Student: The target is the transcriptional regulator MraZ from Bacillota: MAMYGEFTHRVDDKGRVVLPVSMREVLGDKFVIAKSVDSTLKILYLYTRKDWENIIESAARIAAKDRNKAVYVRLLSASGKDTELDSQNRVLIPIELRNYANLGKEAVLLGYNNRVEIWNKESYFSVIPDDSVISEEQAQEYADNVAAILEEIPLA

The starting design is a 67-residue minibinder: MLEIIFDPRASREERREAFRRWLVEAVRFYFRIVRLLRRTGDEEELREFIENFQAELLRVAERYRRQ

Here is the predicted structure of the unmutated complex.
Amino acid sequence: MAMYGEFTHRVDDKGRVVLPVSMREVLGDKFVIAKSVDSTLKILYLYTRKDWENIIESAARIAAKDRNKAVYVRLLSASGKDTELDSQNRVLIPIELRNYANLGKEAVLLGYNNRVEIWNKESYFSVIPDDSVISEEQAQEYADNVAAILEEIPLA
Amino acid sequence: MLEIIFDPRASREERREAFRRWLVEAVRFYFRIVRLLRRTGDEEELREFIENFQAELLRVAERYRRQ
Repeated sequence: MAMYGEFTHRVDDKGRVVLPVSMREVLGDKFVIAKSVDSTLKILYLYTRKDWENIIESAARIAAKDRNKAVYVRLLSASGKDTELDSQNRVLIPIELRNYANLGKEAVLLGYNNRVEIWNKESYFSVIPDDSVISEEQAQEYADNVAAILEEIPLA
Repeated sequence: MLEIIFDPRASREERREAFRRWLVEAVRFYFRIVRLLRRTGDEEELREFIENFQAELLRVAERYRRQ
């Protein structure tokens, strides 16, 4: 079960953001928030505890063999913090993390590849403007073609 | 949208329409993420997304066709 989606949500005065149900179903009530230390972009990642532990374990093995990667792995490992949802399904983003990601009054929550990313809204849409994607007509045409192909695949 | 696709109380036509609408949105999301990752990700992250998303499409389509 993968958490795919793009949502724009308000960040309240204390730094809390509501998680969509699709993301909560995968992340659960307790999870990890971390910095994007391996990117030129300043964004936050949410991972399940299990996935975070796997990432750190893999990174530790790589760091033992490659000094240049050890610095980035240490920064990534140090940036992860345990967190949890409140009774209103909101995650509290500490001020240091909000400053890191330059979060304002709104944030984009983006789910794919076993993580949620939390972006400054303006930064997100500067990278991928709404008008830089395929048209509604193109999307329908691709979907029709995909549907035809899927109907031809034998069921296992 | 997924809830309607697999809702046994929905008619066959309602489920088909919901599946087709879901597929359109999946295609739109796919192209947005591919474009995002070409600008911000590396080749491994992009490949991982393409593989994972294709697998999810197939999983949903297989479940839909079995009902």

Where do they meet?

Tutor: Binder helix 2 lies across target strand residues Leu110, Tyr112 and Trp119, the loop around Ile128, and the helix carrying Ala143. Binder helix 3 reaches target Tyr4, Asn113 and the C-terminal tail. Every structure and binding effect here is a computed prediction, not a measurement.

Student: Any binding benefit from Phe29→Arg/Arg35→Ile? Phe29 rests on target Tyr4, Gly5 and Leu110, and Arg35 on Ile128.

Tutor: None; it's a predicted liability. Arg29 keeps only target Gly5, Ile35 just grazes Ser132, and binder Arg32 loses Ile128. Arginine probably covers the ring's hydrophobic patch poorly. The starting design remains the parent sequence.

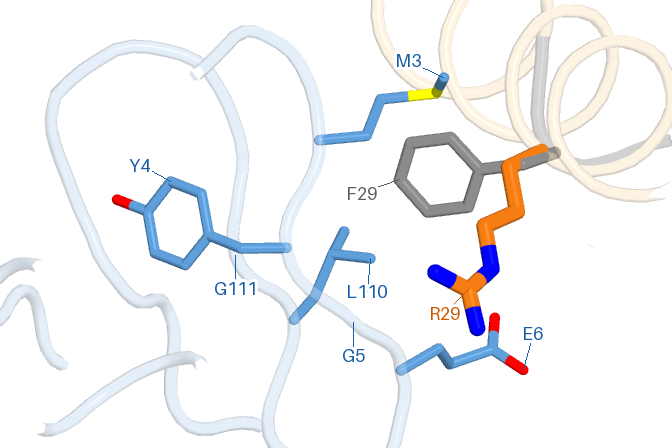
Phe29→Arg, with the old side chain gray, the new one orange, and target residues including Tyr4, Gly5 and Leu110 blue. These views use one predicted model apiece and draw its polar contacts as dashes; a bond that most other predictions lack is treated as absent in the text.

Student: I'm thinking about Arg35→Leu/Ala61→Ser, where the old residues touch target Ile128 and Leu150, respectively. Worth it?

Tutor: Probably, yes. A gain in binding is predicted, so this becomes the parent sequence. Leu35 contacts both target Ile128 and Val133, while Ser61 stays against Leu150. Leucine plausibly suits those two nonpolar loop residues, but either replacement could be responsible.

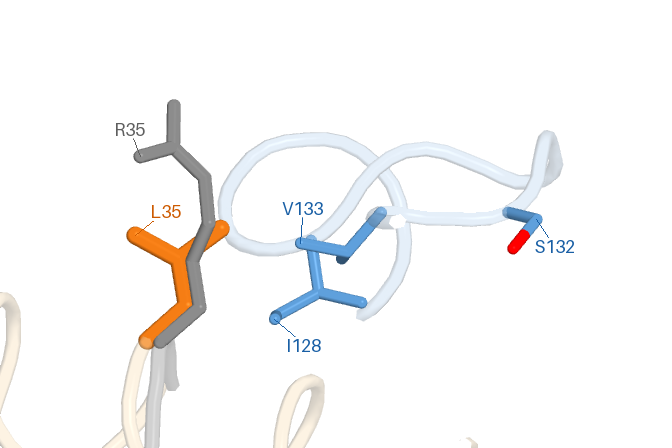
Arg35→Leu beside target Ile128, Ser132 and Val133.

Student: Is the target predicted to be bound less tightly after Arg28→Lys/Arg66→Ser? Arg28 hydrogen-bonds to target Ser132, forms a salt bridge with Glu136 and touches Ala139; Arg66 leans on Leu155.

Tutor: No, tighter binding is predicted, and both replacements carry forward. Lys28 keeps the salt bridge and lies against target Ser132 and Ala139, while Ser66 hardly reaches Leu155. These contacts don't explain the gain.

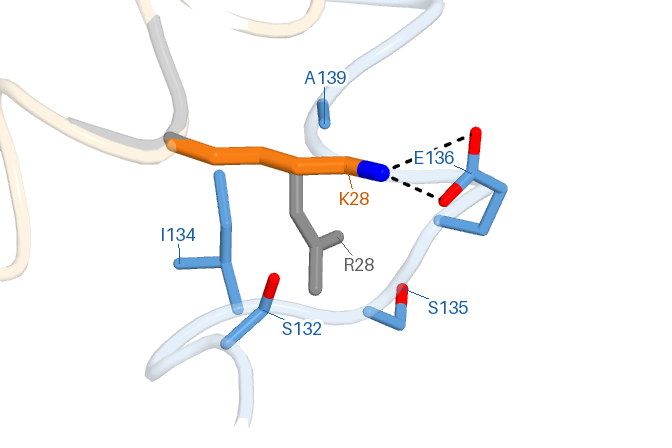
Arg28→Lys near target Ser132, Glu136 and Ala139.

Student: Is Val24→Leu/Lys28→Arg neutral for binding? Val24 sits against target Gln140 and Ala143; Lys28 meets Ser132, Glu136 and Ala139.

Tutor: No, it's predicted to be detrimental. Leu24 contacts target Ala139 and Ala143, and Arg28 fails to keep the Glu136 salt bridge. Losing that pairing may matter, as may the extra bulk at position 24.

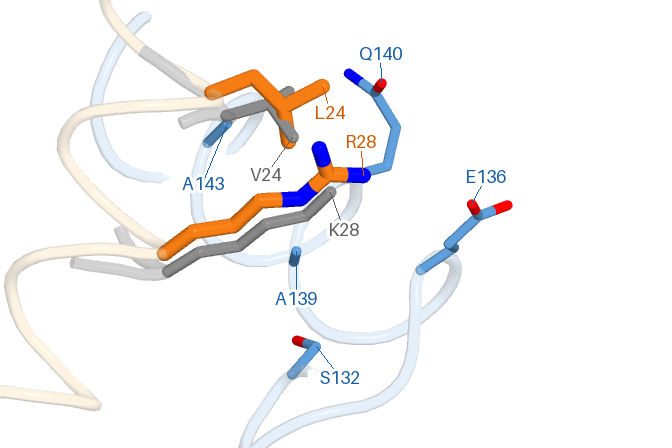
Val24→Leu/Lys28→Arg facing target Glu136, Ala139, Gln140 and Ala143.

Student: Tell me plainly whether Arg32→Ala/Ile33→Glu helps or harms. Arg32 pairs with target Glu6, touches Ile128 and Val133, and hydrogen-bonds to the backbone of Pro129 and Asp131. Ile33 covers target Leu110 and Tyr112.

Tutor: It harms predicted binding severely, leaving no reliable placement for the binder. Alanine cannot reproduce arginine's network, and glutamate would put a charge against a hydrophobic surface; either could account for it.

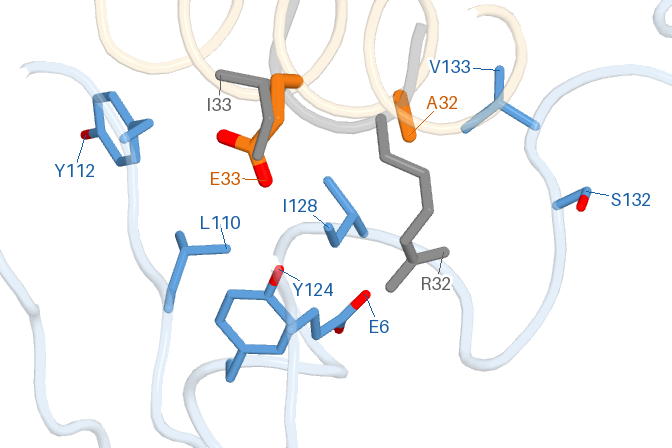
Arg32→Ala/Ile33→Glu laid onto the parent's pose, with target Glu6, Leu110, Tyr112 and Ile128.

Student: Any benefit from Arg32→Tyr/Leu58→Ala? Arg32 has that same network, while Leu58 only brushes target Leu150 and Ile153.

Tutor: None. It's a major predicted liability, and the bound arrangement is again uncertain. With Leu58 so lightly involved, I suspect position 32, where tyrosine offers bulk without arginine's charge or multiple hydrogen-bond donors.

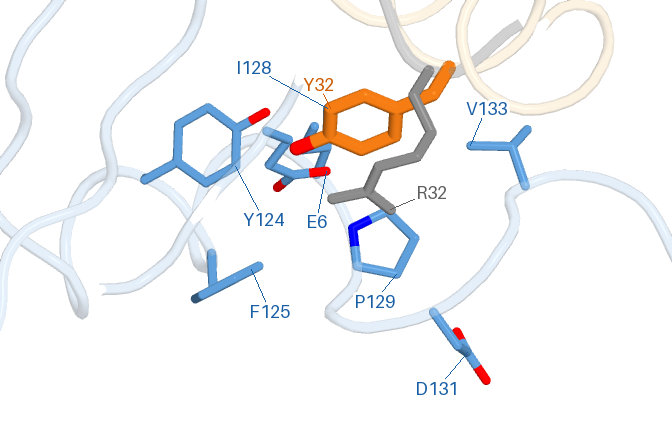
Arg32→Tyr laid onto the parent's pose, with target Glu6, Ile128, Pro129 and Asp131.

Student: Is Leu58→Val/Arg65→Leu worth making? Leu58 skims target Leu150 and Ile153. Arg65 hydrogen-bonds to the backbone of target Leu150, Glu151 and Ile153, pairs with Glu151's charge and touches Leu155.

Tutor: Probably not; binding is predicted to fall. Val58 makes no lasting contact, and Leu65 rests on target Leu150 and Leu155 without any polar bonds. The exposed carbonyls at this helix end likely prefer arginine's donors.

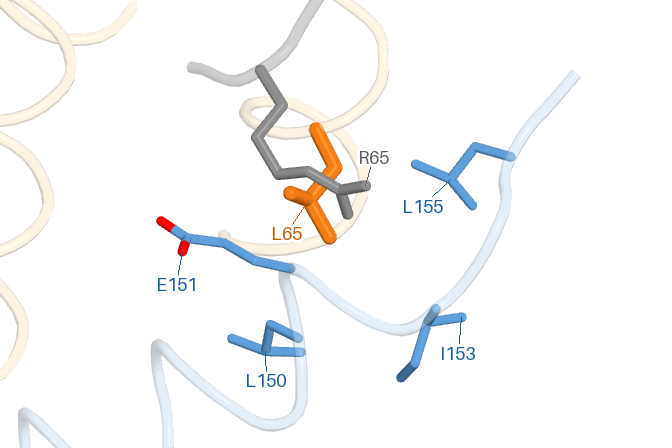
Arg65→Leu beside target Leu150, Glu151, Ile153 and Leu155.

Student: Will predicted binding be looser after Phe29→Met/Asn52→His? Phe29 covers target Tyr4, Gly5 and Leu110; Asn52 has a backbone hydrogen bond with Tyr4 and also bonds to Asn113.

Tutor: Yes, looser binding is expected. His52 retains target Asn113, but Met29 touches only Gly5 and Glu6. Binder Arg32 also loses its backbone bonds, and Ile33 its contact with target Leu110. The ring may help seat those neighbors.

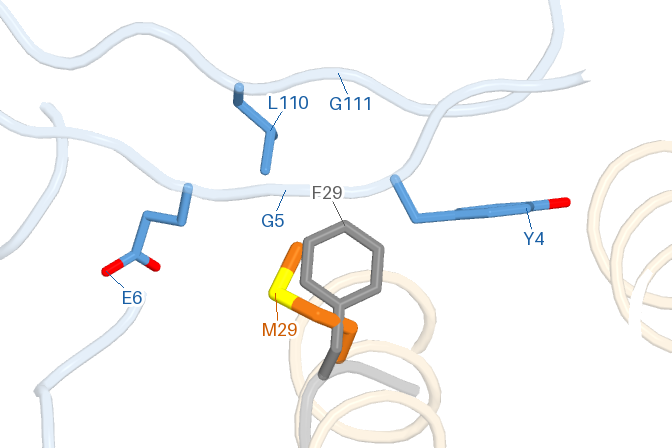
Phe29→Met near target Tyr4, Gly5, Glu6 and Leu110.

Student: Is Val27→Lys/Phe49→Met a neutral change? Val27 nestles against target Tyr142 and Ala143, and Phe49 against Tyr4 and Tyr112.

Tutor: No, it's computed to be strongly detrimental, with no trustworthy bound structure. Lysine would bring charge into a nonpolar contact, and methionine would remove a ring from two tyrosines. Both are plausible causes.

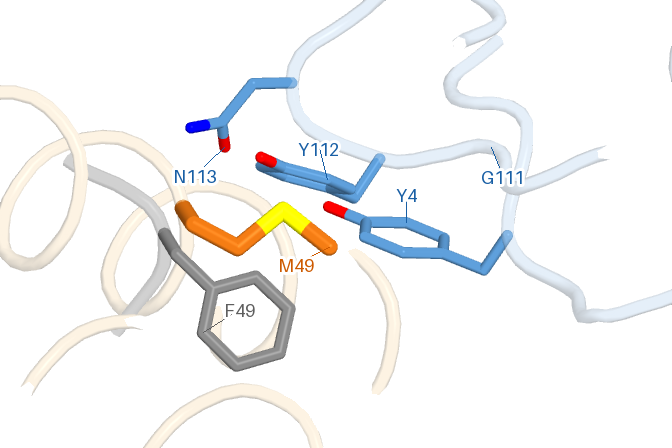
Phe49→Met laid onto the parent's pose, with target Tyr4, Tyr112 and Asn113.

Student: Plainly, does Lys28→Ser/Leu57→Val help or harm? Lys28 pairs with target Glu136 and touches Ser132 and Ala139; Leu57 scarcely meets Val146 and Leu150.

Tutor: It does great harm in the prediction. Ser28 merely grazes target Ala139, as Val57 does Leu150. The missing salt bridge is a likely contributor, though shortening Leu57 might also disturb the binder's own packing.

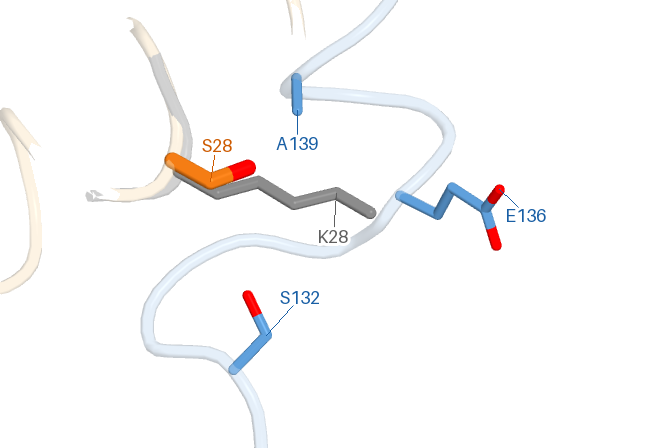
Lys28→Ser opposite target Ser132, Glu136 and Ala139.

Student: Does binding gain anything from Leu36→Ala/Glu48→Ile? Leu36 fits among target Trp119, Tyr124, Val127 and Ile128, and Glu48 touches Asn113.

Tutor: Nothing; it's a large predicted liability. Ala36 retains only target Ile128, and Ile48 hardly meets Asn113. Binder Ile33 and Leu35 lose some packing too. Alanine probably leaves a hydrophobic pocket underfilled.

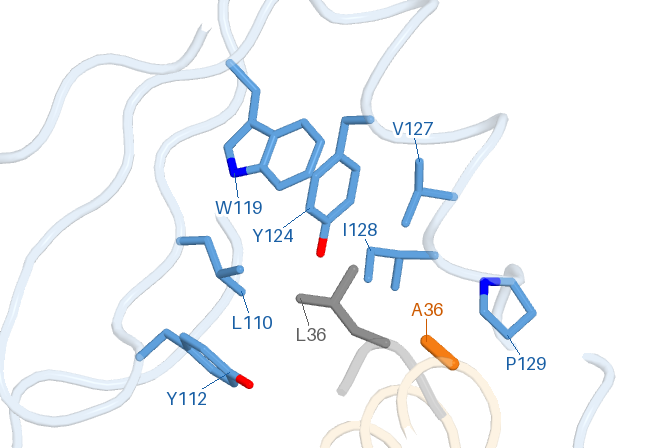
Leu36→Ala among target Trp119, Tyr124, Val127 and Ile128.

Student: Would Arg20→Asn/Leu37→Lys be worthwhile? Arg20 forms a salt bridge with target Asp144 and touches Ala147; Leu37 lies on Tyr112.

Tutor: Probably not; weaker binding is predicted. Asn20 has no consistent partner. Lys37 keeps target Tyr112 and pairs with Glu117, but sits near positive Arg115. The new salt bridge apparently cannot offset that repulsion and the contacts lost.

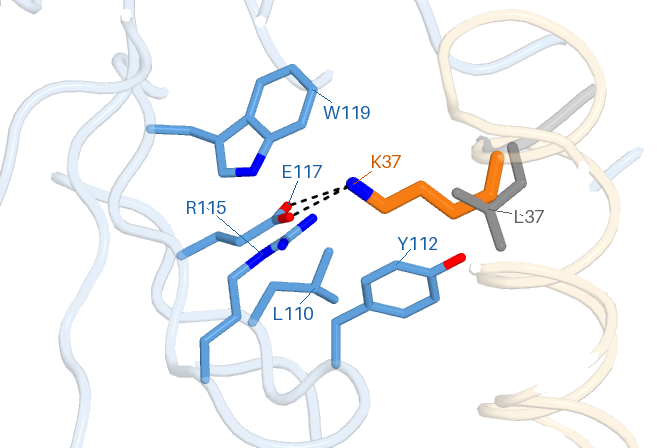
Leu37→Lys beside target Tyr112, Arg115 and Glu117.

Student: Is the target expected to be held less tightly after Glu48→Ser/Phe53→Ile? Glu48 contacts target Asn113, and Phe53 contacts Tyr4.

Tutor: Yes, less tightly, as modelled. Both smaller side chains only just reach their former partners, which suggests that this face of helix 3 needs enough length to span the gap.

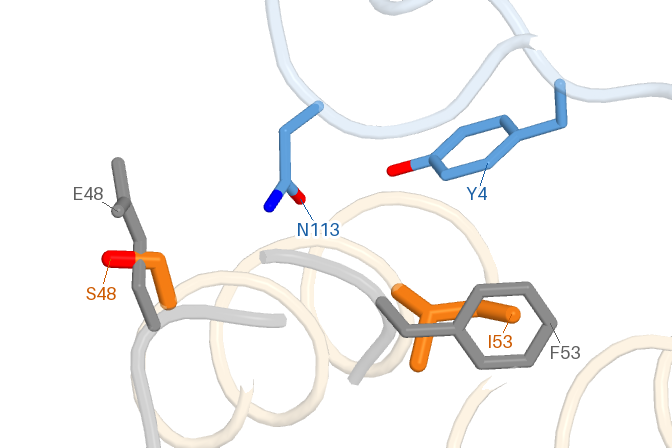
Glu48→Ser/Phe53→Ile facing target Tyr4 and Asn113.

Student: Is Asp42→Arg/Glu62→Gln neutral as far as binding goes? Asp42, in a binder loop, has no regular target partner, and Glu62 only brushes target Leu155.

Tutor: No, it's predicted to be beneficial, and this design becomes the parent sequence. Arg42 touches target Leu41, hydrogen-bonds to Tyr112 and pairs with Glu117, despite nearby Arg115. Gln62 rests on target Leu155 and bonds to the backbone of Pro154 and Ala156. Either set of added contacts could supply the gain.

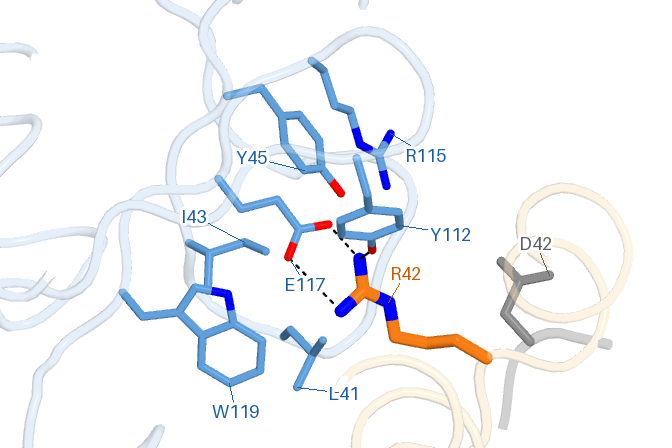
Asp42→Arg near target Leu41, Tyr112, Arg115 and Glu117.

Student: Tell me whether Lys28→Glu/Arg42→Lys helps or harms. Lys28 pairs with target Glu136 and touches Ala139; Arg42 engages Leu41, Tyr112 and Glu117.

Tutor: It harms predicted binding greatly, and the binder cannot be placed with confidence. Glu28 would probably repel target Glu136, while Lys42 may be unable to reproduce arginine's simultaneous bonds.

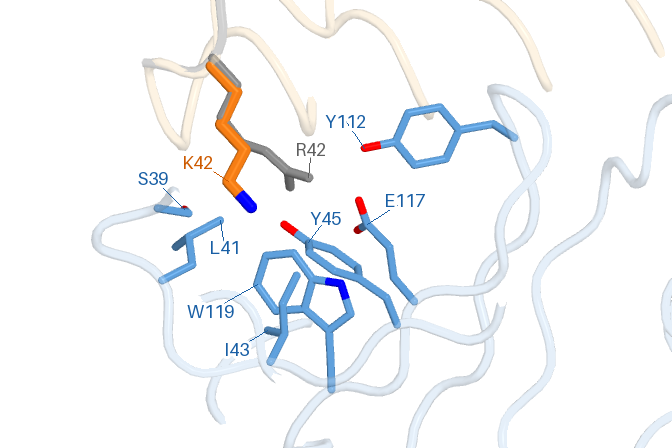
Arg42→Lys laid onto the parent's pose, with target Leu41, Tyr112 and Glu117.

Student: Any benefit from Ile33→Ala/Ser61→Ala? Ile33 sits on target Leu110 and Tyr112, and Ser61 on Leu150.

Tutor: None; it's a computed liability. Ala61 still meets target Leu150, whereas Ala33 falls out of contact. Uncovering the hydrophobic strand surface is the likelier cost, although binder Gln62 also loses its bond to target Ala156.

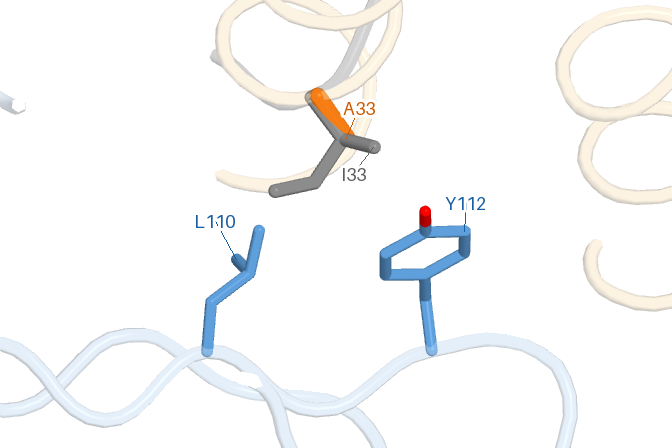
Ile33→Ala over target Leu110 and Tyr112.

Student: How about Phe29→Ala/Phe49→Asn? Both rings touch target Tyr4, the first also meeting Gly5 and Leu110, the second Tyr112. Worth it?

Tutor: Probably not; binding is expected to drop. Ala29 has no stable contact, and Asn49 only skims target Tyr112 and Asn113. Binder Glu45 gains a hydrogen bond to target Tyr112 but loses one to Asn113, so little seems to compensate for the missing rings.

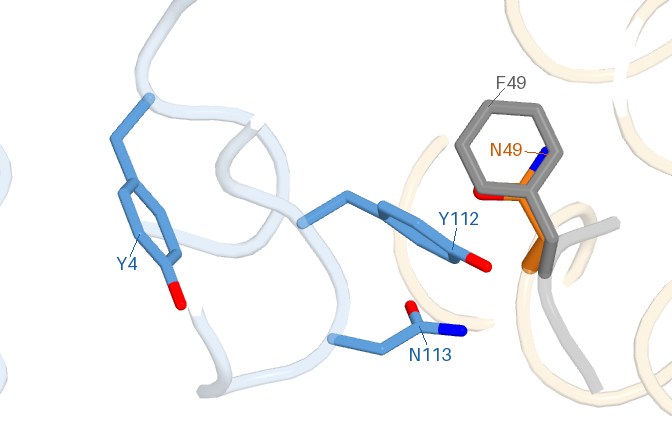
Phe49→Asn beside target Tyr4, Tyr112 and Asn113.

Student: Will the modelled grip on the target loosen after Leu35→Arg/Thr40→Ser? Leu35 contacts target Ile128 and Val133; Thr40 contacts Leu41 and Val127.

Tutor: No, it's predicted to be about equally tight, so the parent sequence stays. Arg35 keeps both partners, presumably through its aliphatic stem, while Ser40 makes only glancing contacts. Leucine therefore seems dispensable at position 35.

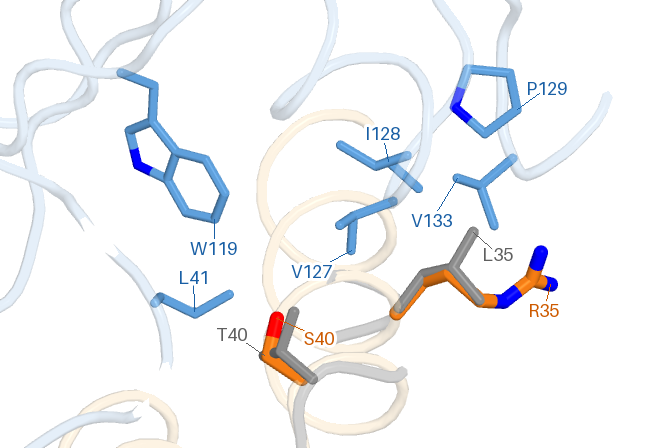
Leu35→Arg/Thr40→Ser near target Leu41, Val127, Ile128 and Val133.

Student: Is Leu35→Asp/Leu36→Phe neutral? Leu35 lies against target Ile128 and Val133, and Leu36 against Trp119, Tyr124, Val127 and Ile128.

Tutor: No, it's detrimental to predicted binding. Asp35 keeps only target Val133, and Phe36 loses Trp119 and Tyr124. The ring may be the wrong shape for that pocket, and aspartate offers little nonpolar surface.

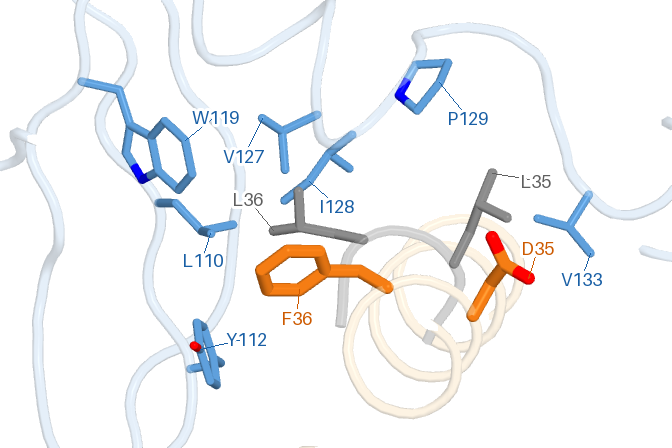
Leu35→Asp/Leu36→Phe with target Trp119, Val127, Ile128 and Val133.

Student: Which design comes out best overall?

Tutor: The one carrying Arg28→Lys/Arg35→Leu/Asp42→Arg/Ala61→Ser/Glu62→Gln/Arg66→Ser. Its modelled interface is confident, and its predicted binding is far better than the starting design's. Its sequence is: MLEIIFDPRASREERREAFRRWLVEAVKFYFRIVLLLRRTGREEELREFIENFQAELLRVSQRYRSQ

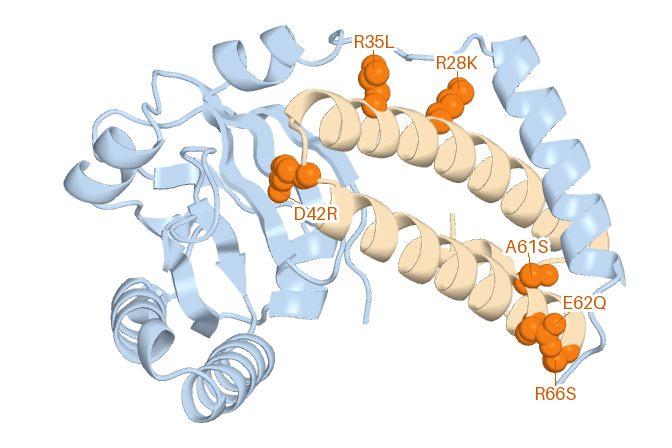
The whole final complex, with the target pale blue, the binder pale orange, and side chains that differ from the start as orange spheres.

Student: So what does this target want from a binder?

Tutor: Because the replacements come in pairs, individual preferences are inferences. The predictions favor a well-fitted hydrophobic center: phenylalanines at binder positions 29, 49 and 53 around target Tyr4, Ile33 over target Leu110 and Tyr112, and Leu36 in the pocket beside target Trp119. Valines at 24 and 27 suit the target helix around Ala143.

Around that center, they favor positive side chains facing acids: binder Arg20, Lys28, Arg32 and Arg42 with target Asp144, Glu136, Glu6 and Glu117, respectively. Binder Arg32, Gln62 and Arg65 also supply hydrogen bonds to the target's backbone. Position 35 appears to accept leucine or arginine, and 40 threonine or serine.

The predictions argue against shrinking the central side chains, putting charges at 27, 29 or 33, placing a ring at 32 or 36, or giving up the lysine at 28.